A minibinder against limonene-1,2-epoxide hydrolase

The target was limonene-1,2-epoxide hydrolase from Gammaproteobacteria: MNHAAPCRVMYSCPAEKTPMTDASGLIVTDFLQSLPHGTECLDRYLSEDVEYWNVPLEPLHGRAAAKAFLAPFVNAPPGALKRMQILHSAYSSNCVFNERIETWSAGDVSVDLPVMGIFELRDKHIVSWRDYFDLATIKPVLDAITSR

The starting design was a minibinder of 70 residues: MSLFEEAVERARETYKSFTGKDDNVTFKAYKDENGDLRLTAKPHGDITEEEQAVLAFVTIIVGLLARMRQ

Predicted starting complex, target first:
């Protein structure tokens, strides 16, 4: 009945005999959907020693650094991250891959940012969070947030 | 005004916009070994956790935007 087939990278296919892959997907989805509501979710979902890397930028090391970086974006009234839309997900062992559209806005500026993300988990916590995206696409929102 | 001076001014103004303060931190700009503009910030004494977050955010984002203009 239970086959010993290895875990495979398949689109939205649960890995055979690896319930952690399915649980990891739910953890990442819950984290991402919580993020527009503030940085408190980082305490629940990220490990203390997480690596947070927005690939166009330099990596940040540690949950405290990730929270400090994100807080002005998401905790400010009003927060700049308006919507988190997960389009596709895939799983490989302890990694979750997703394609997302993130809606960012500040002032009169609004962009939809396509993002490819890779999350690595250990003991039900995110230990690596890496996002690939085009920096030029988000630049107008960055300008608006830092504009005088 | 030089790109470096503009980056420092923008960093100070952004920090003030978020924190309401402009006298508890000093921003400086310098050119790193690759010729890239970088920002640093030095708090004057103790600052709050929220102020530290804004300081980190400003040095990263304003520095990035200035480098995109180099």
């Amino acid at each position: 009945m239970n086959h010993a087939a290895p875990c495979r990278v398949m689109y939205s296919c649960p890995a055979e005999k690896t319930p952690m892959t399915d649980a990891s997907g739910l953890i990442v989805t819950d984290f991402l959907q919580s993020l527009p509501h503030g940085t408190e979710c980082l305490d629940r979902y990220l490990s203390e020693d997480v690596e947070y890397w927005n690939v166009p930028l330099e990596p940040l090391h540690g949950r405290a650094a990730a929270k400090a970086f994100l807080a002005p974006f998401v905790n400010a009234p009003p927060g700049a991250l308006k919507r988190m839309q997960i389009l596709h997900s895939a799983y490989s062992s302890n990694c979750v891959f997703n394609e997302r559209i993130e809606t960012w806005s500040a002032g009169d500026v609004s962009v939809d940012l396509p993002v490819m993300g890779i999350f690595e988990l250990r003991d039900k916590h995110i230990v690596s969070w890496r996002d690939y995206f085009d920096l030029a696409t988000i630049k107008p929102v960055l300008d608006a947030i830092t504009s005088r | 005004m030089s790109l470096f001076e503009e980056a420092v001014e923008r960093a100070r103004e952004t920090y003030k916009s978020f924190t309401g303060k402009d006298d508890n931190v000093t921003f400086k700009a310098y050119k790193d070994e690759n010729g890239d503009l970088r920002l640093t910030a030095k708090p004057h004494g103790d600052i709050t956790e929220e102020e530290q977050a804004v300081l980190a955010f400003v040095t990263i984002i304003v520095g990035l935007l200035a480098r995109m203009r180099q």

The site on the target comprised a loop bearing Pro56, Leu57, Glu58 and Leu60, a helical stretch from Ala68 to Phe73, and another from Leu135 to Thr146 that led into a loop at Ser147 and Arg148. It mixed hydrophobic side chains, such as Phe69, Phe73 and Leu142, with charged ones, such as Glu58, Lys139 and Asp143.

The starting binder laid its second helix across this surface, making contact through Ala53, Phe57, Ile60, Ile61, Val62, Leu64, Leu65 and Met68. Its first helix contributed Arg10, Glu13, Thr14 and Phe18, and its second strand Arg38. None of these binders was made or assayed; all structures and binding effects were computed. Each candidate carried a single mutation in the binder and was compared with the running best, initially the starting design.

1. Ile60→Arg, in the second helix, was predicted to boost binding. Isoleucine had touched only the target's Phe69. Arginine kept that contact, reached Leu57 and Leu60 in the target loop, and formed a hydrogen bond to the backbone of Glu58. Its long aliphatic stem probably served as a hydrophobic surface while delivering a hydrogen bond donor to the loop. This candidate became the running best.

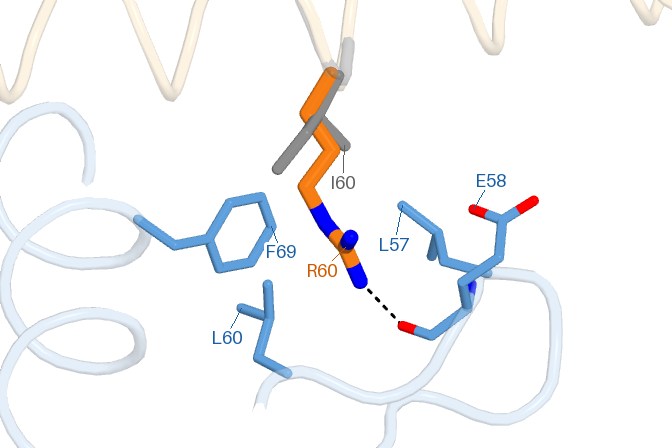
Ile60→Arg beside target Leu57, Glu58, Leu60 and Phe69, with the old side chain in gray, the new one in orange and the target residues in blue. The close-ups each come from a single predicted structure, whose polar contacts are dashed; the text counts only contacts that most of the models share.

2. Arg38→Lys, in the second strand, left predicted binding about the same. Arginine had formed a salt bridge with the target's Glu58, whereas the shorter lysine found no lasting partner. The bridge therefore seemed to contribute little, as is common for ion pairs exposed to water. The running best kept Arg38.

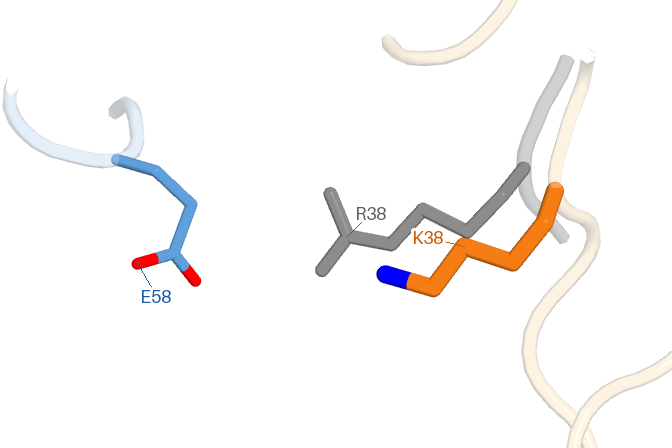
Arg38→Lys, shown with target Glu58.

3. Ala53→Val, in the second helix, was predicted to destabilize the complex greatly. Alanine had rested against the target's Ala68. Valine touched both Ala68 and Pro72, but farther along the helix the binder's Ile61 lost contact with target Leu142. A bulkier, β-branched side chain at this close approach may have shifted the seating of the helix. Alanine was retained.

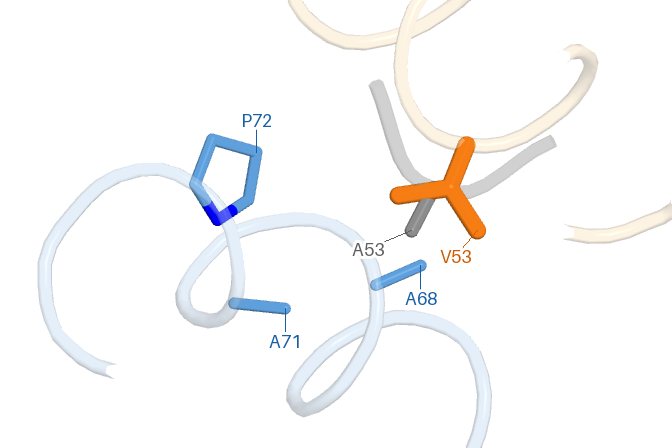
Ala53→Val near target Ala68, Ala71 and Pro72.

4. For Leu64→Asn, also in the second helix, the predicted effect was strongly negative. Leucine had spanned the target's Leu57 and Leu135, while asparagine reached only Leu57. The binder's neighboring Leu65 also lost the contacts with target Asp143 and Thr146 that it had in the running best. A polar amide was probably a poor match for a surface made of leucines, and the mutation was dropped.

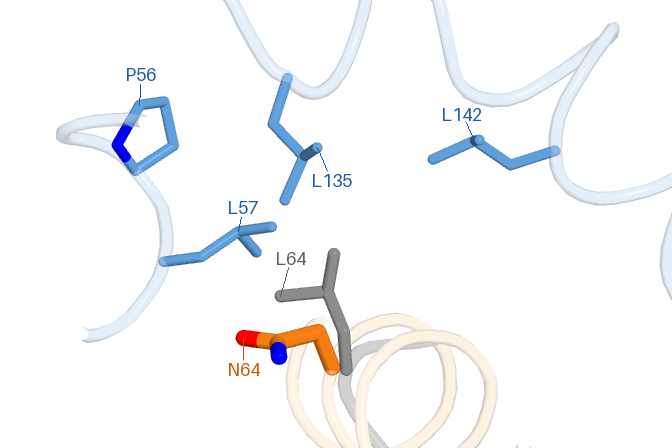
Leu64→Asn among target Pro56, Leu57, Leu135 and Leu142.

5. Ile61→Leu, in the second helix, was predicted to diminish binding. Isoleucine had lain against the target's Phe69, Phe73 and Leu142. Leucine kept Leu142 but exchanged the aromatic rings for Thr146. Elsewhere, binder Phe57 gained target Phe69, and binder Leu65 lost target Asp143. Since the two side chains are isomers, the result suggested that the position of the branch mattered for fitting against the rings. Ile61 stayed.

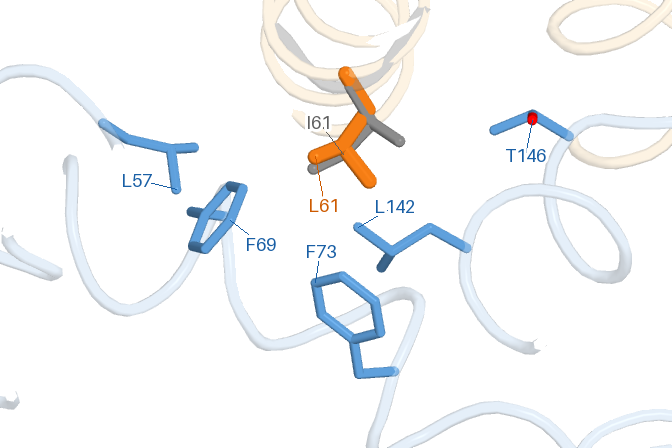
Ile61→Leu with target Leu57, Phe69, Phe73, Leu142 and Thr146.

6. Phe57→Leu, a turn earlier in the same helix, had a negative predicted effect. The phenyl ring had met the target's Pro72, Phe73 and Ile145, and leucine held only Pro72 and Phe73. Binder Ala53 picked up target Pro72, while binder Leu65 parted from target Thr146. Leucine apparently gave up reach without finding a new partner of its own. The running best was unchanged.

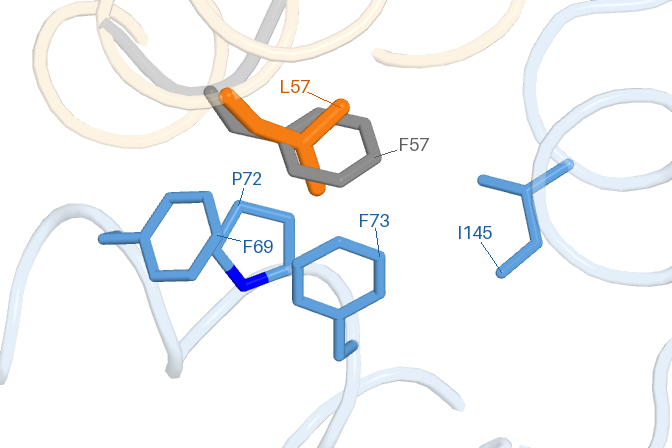
Phe57→Leu facing target Phe69, Pro72, Phe73 and Ile145.

7. Leu64→Phe was predicted to diminish binding sharply. Like leucine, phenylalanine contacted the target's Leu57 and Leu135, but the binder's Leu65 came away from target Asp143 and Thr146. Hydrophobic character alone was evidently insufficient here, and the rigid ring may have disturbed the fit of the adjacent residue. The candidate was set aside.

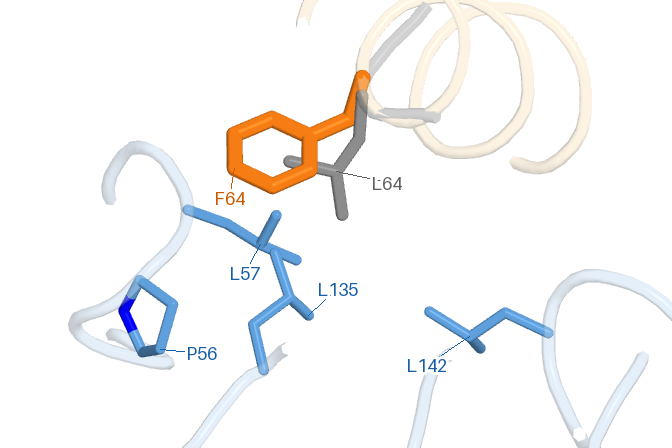
Leu64→Phe with target Pro56, Leu57, Leu135 and Leu142.

8. With Leu64→Trp, the complex was predicted to be severely destabilized. The indole retained the target's Leu57 and Leu135 and extended to Leu142, while binder Leu65 lost target Asp143. As with phenylalanine, the likely difficulty was excess bulk, which an added contact did not offset. Leu64 remained in place.

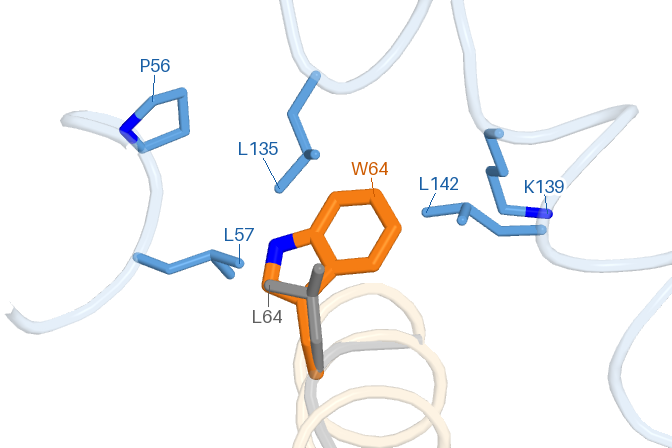
Leu64→Trp among target Pro56, Leu57, Leu135, Lys139 and Leu142.

9. The predicted effect of Leu65→Arg, in the second helix, was strongly negative. Leucine had nestled among the target's Lys139, Leu142, Asp143 and Thr146. With arginine, the binder could not be placed reliably on the target, so no new contacts could be described. Forcing a long, charged group into a space suited to leucine was a plausible cause. The mutation was not kept.

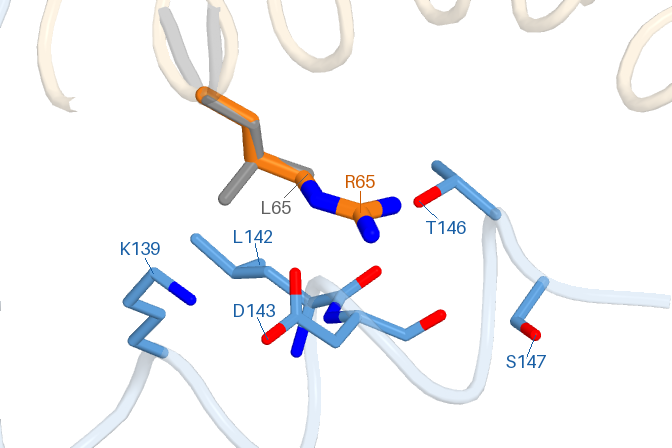
Leu65→Arg laid onto the earlier design's pose, with target Lys139, Leu142, Asp143, Thr146 and Ser147.

10. Leu65→Lys was likewise predicted to destabilize the complex greatly. Leucine's contacts along the target helix, from Lys139 to Thr146, again gave way to an uncertain binding arrangement. Although the target's Asp143 lay close by, neither basic residue was tolerated, which suggested that this position depended on nonpolar packing. The running best kept Leu65.

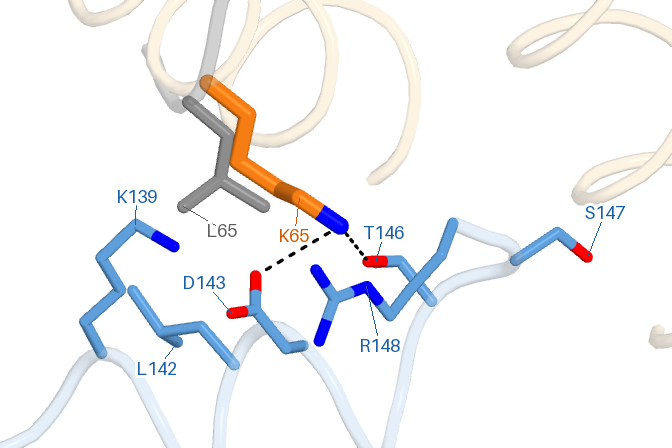
Leu65→Lys with target Lys139, Leu142, Asp143, Thr146, Ser147 and Arg148.

11. Phe57→Met was predicted to stabilize the complex. Methionine preserved the contacts with the target's Pro72 and Phe73 and traded Ile145 for Phe69. The binder's Ala53 and Val54 both gained target Pro72. In exchange, binder Arg10 lost its hydrogen bond to the backbone of target Asp143, and binder Leu65 lost target Asp143 and Thr146. The flexible, unbranched chain may have fitted against the target's aromatic rings in a way that neither phenylalanine nor leucine could. This candidate, carrying Met57 and Arg60, became the running best.

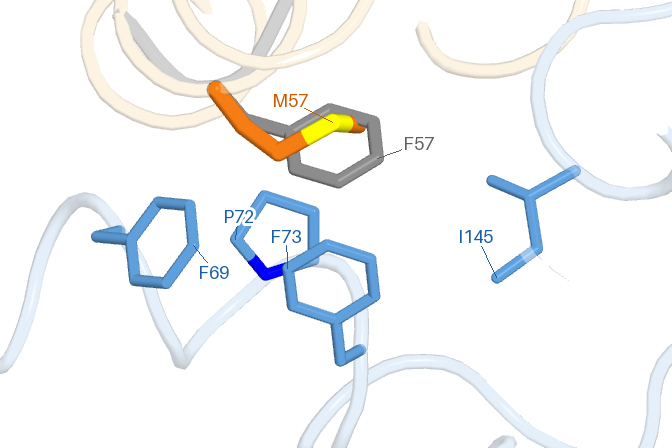
Phe57→Met facing target Phe69, Pro72, Phe73 and Ile145.

12. Asp36→Arg, in the second strand, had a neutral predicted effect. Neither side chain made a persistent contact with the target, which probably explained why even a reversal of charge mattered so little. The mutation was not carried forward.

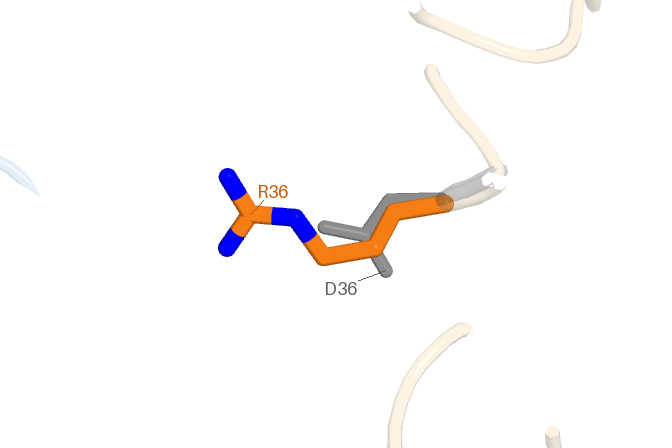
Asp36→Arg, with no target residue near enough to be drawn.

13. Ser17→Pro, in the first helix, was predicted to diminish binding severely. Serine had only grazed the target's Arg148, yet the proline candidate had no dependable placement on the target. Proline lacks the amide hydrogen needed for helical hydrogen bonding, so it may have distorted the helix that presented the binder's Arg10, Thr14 and Phe18. Serine was retained.

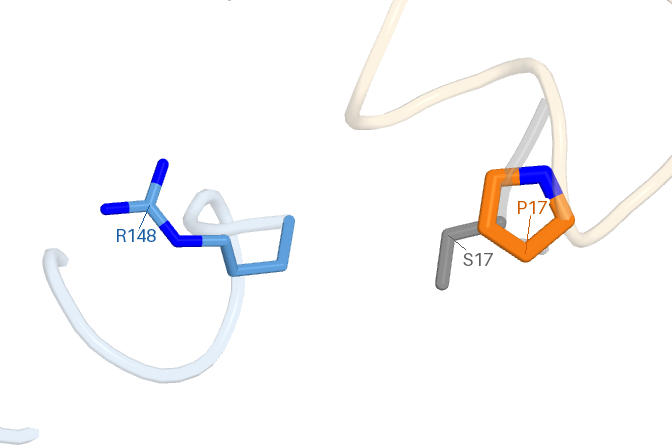
Ser17→Pro laid onto the earlier design's pose, with target Arg148.

14. Leu64→Val made no appreciable difference to predicted binding. Valine maintained leucine's contacts with the target's Leu57 and Leu135. Binder Met68 gained target Ala136, and binder Val54 lost target Pro72. Set beside asparagine, phenylalanine and tryptophan, this result implied a preference for an aliphatic side chain of modest size. The running best kept leucine.

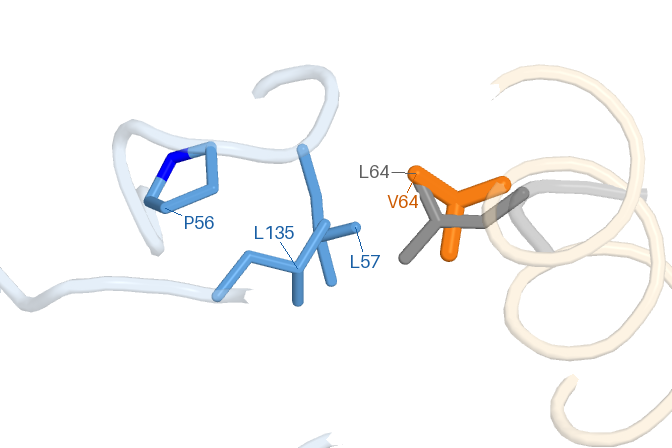
Leu64→Val beside target Pro56, Leu57 and Leu135.

15. Ser17→Asp was predicted neither to stabilize nor to destabilize the complex appreciably. Aspartate turned serine's glancing contact with the target's Arg148 into a salt bridge. The cost of drawing the charges out of water may have canceled their attraction. The tolerance of aspartate also supported a backbone explanation for the proline result. Ser17 stayed.

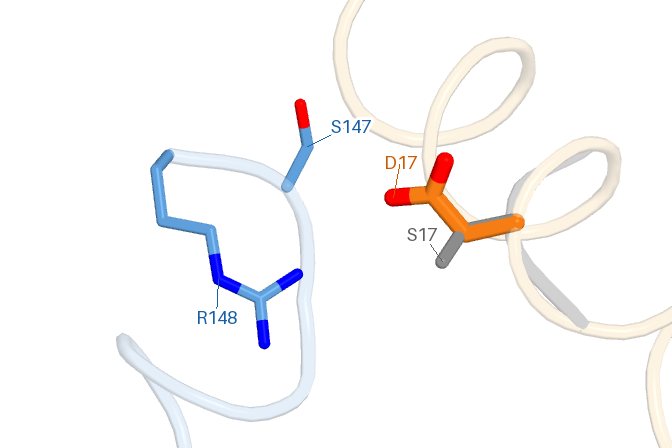
Ser17→Asp near target Ser147 and Arg148.

16. For Arg60→Thr, the predicted effect was negative. Threonine touched the target's Phe69 but gave up arginine's contacts with target Leu57 and Leu60 and its hydrogen bond to the Glu58 backbone. Binder Met57 lost target Phe69, while binder Ile61 gained target Thr146. Like the original isoleucine, threonine seemed too short to engage the loop, and Arg60 was kept.

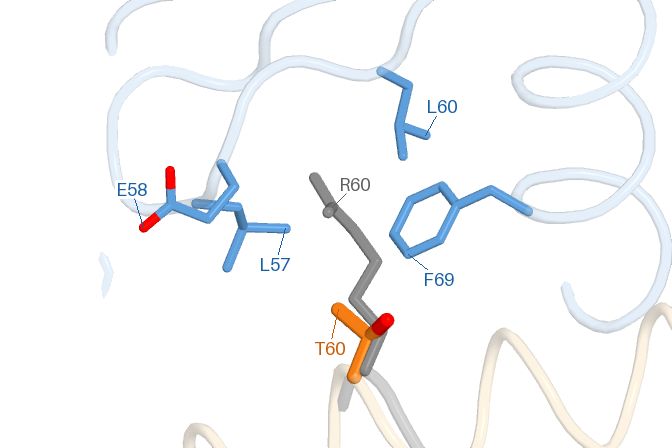
Arg60→Thr with target Leu57, Glu58, Leu60 and Phe69.

17. Arg60→Asn was predicted to diminish binding greatly. Of arginine's partners on the target, only Phe69 remained. Binder Ile61 gained target Thr146, but binder Met57 lost target Phe69 and binder Phe18 lost target Pro72. Asparagine can donate hydrogen bonds, yet its short chain probably left the amide beside a hydrophobic surface, out of reach of the loop backbone. The candidate was discarded.

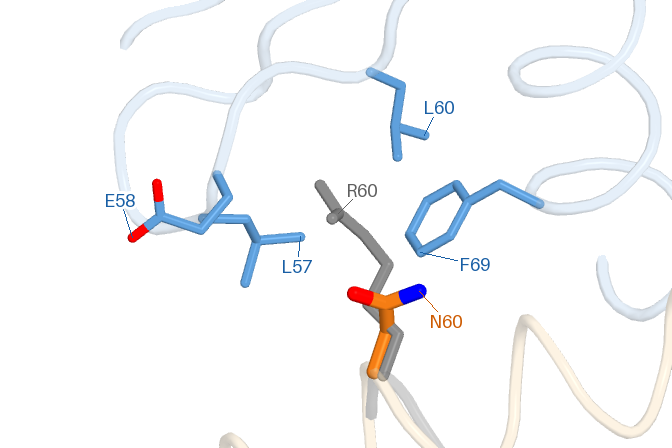
Arg60→Asn beside target Leu57, Glu58, Leu60 and Phe69.

18. Thr59→Val, in the second helix, left the predicted stability of the complex essentially unchanged. Neither of these similarly shaped residues engaged the target in a sustained way. Binder Val54 lost target Pro72 and binder Ile61 lost target Phe73 without evident cost, so not every change in contacts translated into a change in outcome. The running best kept Thr59.

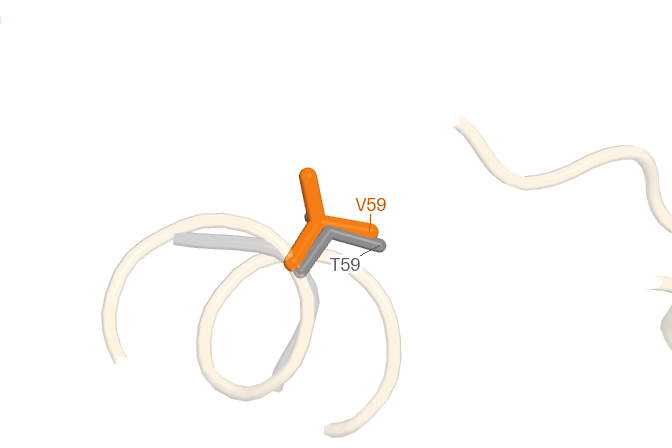
Thr59→Val, with no target residue close enough to appear.

19. Arg60→Asp was predicted to destabilize the complex severely. Aspartate merely brushed the target's Leu57, Leu60 and Phe69, and the hydrogen bond to the Glu58 backbone was gone. The binder's Ala53 and Val54 also separated from target Pro72. A short carboxylate was probably ill suited to these nonpolar neighbors and may have been repelled by the target's Glu58. Arginine was retained.

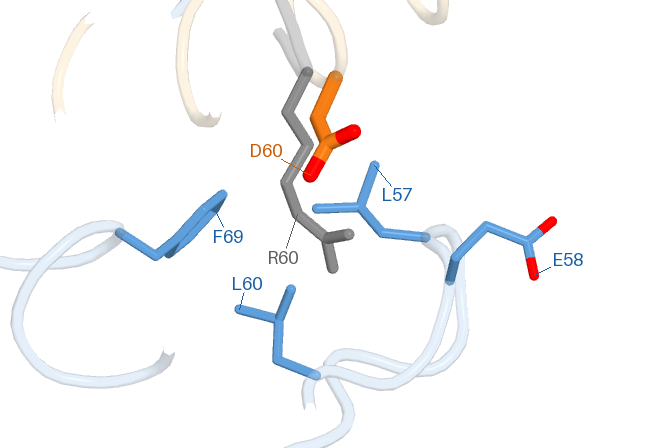
Arg60→Asp among target Leu57, Glu58, Leu60 and Phe69.

The best design overall was candidate 11, which combined Ile60→Arg with Phe57→Met. Together these mutations were predicted to boost binding greatly over the starting design, and the interface was modelled with confidence.

Its sequence was: MSLFEEAVERARETYKSFTGKDDNVTFKAYKDENGDLRLTAKPHGDITEEEQAVLAMVTRIVGLLARMRQ

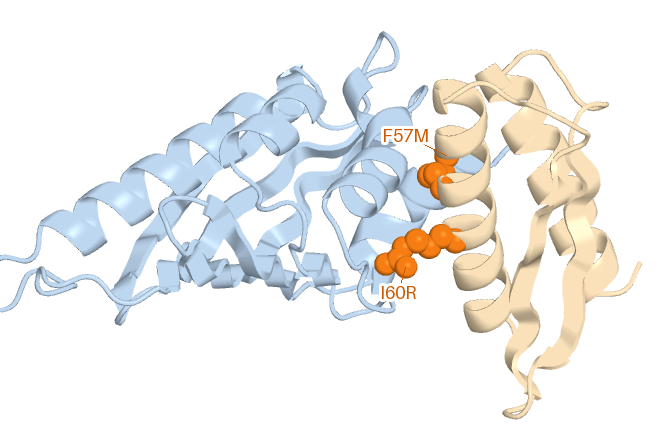
The whole final complex, with the target in pale blue, the binder in pale orange and the side chains that differ from the start as orange spheres.

For this target, the predictions favored a binder helix with a closely fitted, largely aliphatic face. They preferred small alanine to valine at binder position 53, opposite target Ala68, and flexible methionine at 57, against target Phe69, Pro72 and Phe73. Isoleucine suited position 61, between the target's phenylalanines and Leu142. Leucine or valine suited 64, against target Leu57 and Leu135, and leucine suited 65, beside target Lys139 and Leu142. At position 60 they favored arginine, which was long enough to lie along the target loop and donate a hydrogen bond to its backbone. The binder's Arg10, Thr14, Phe18, Val54, Val62 and Met68 also belonged to the modelled interface, but they were never varied, so their preferences remained unknown.

The predictions disfavored aromatic bulk or a polar amide at binder position 64, positive charge at 65, short polar or acidic residues at 60, leucine at 57 or 61, and proline at 17 in the first helix. They were largely indifferent to the salt bridges from positions 17 and 38 and to the mutations at 36 and 59, away from the interface. What they rewarded was side-chain shape and reach along the contact face of the second helix.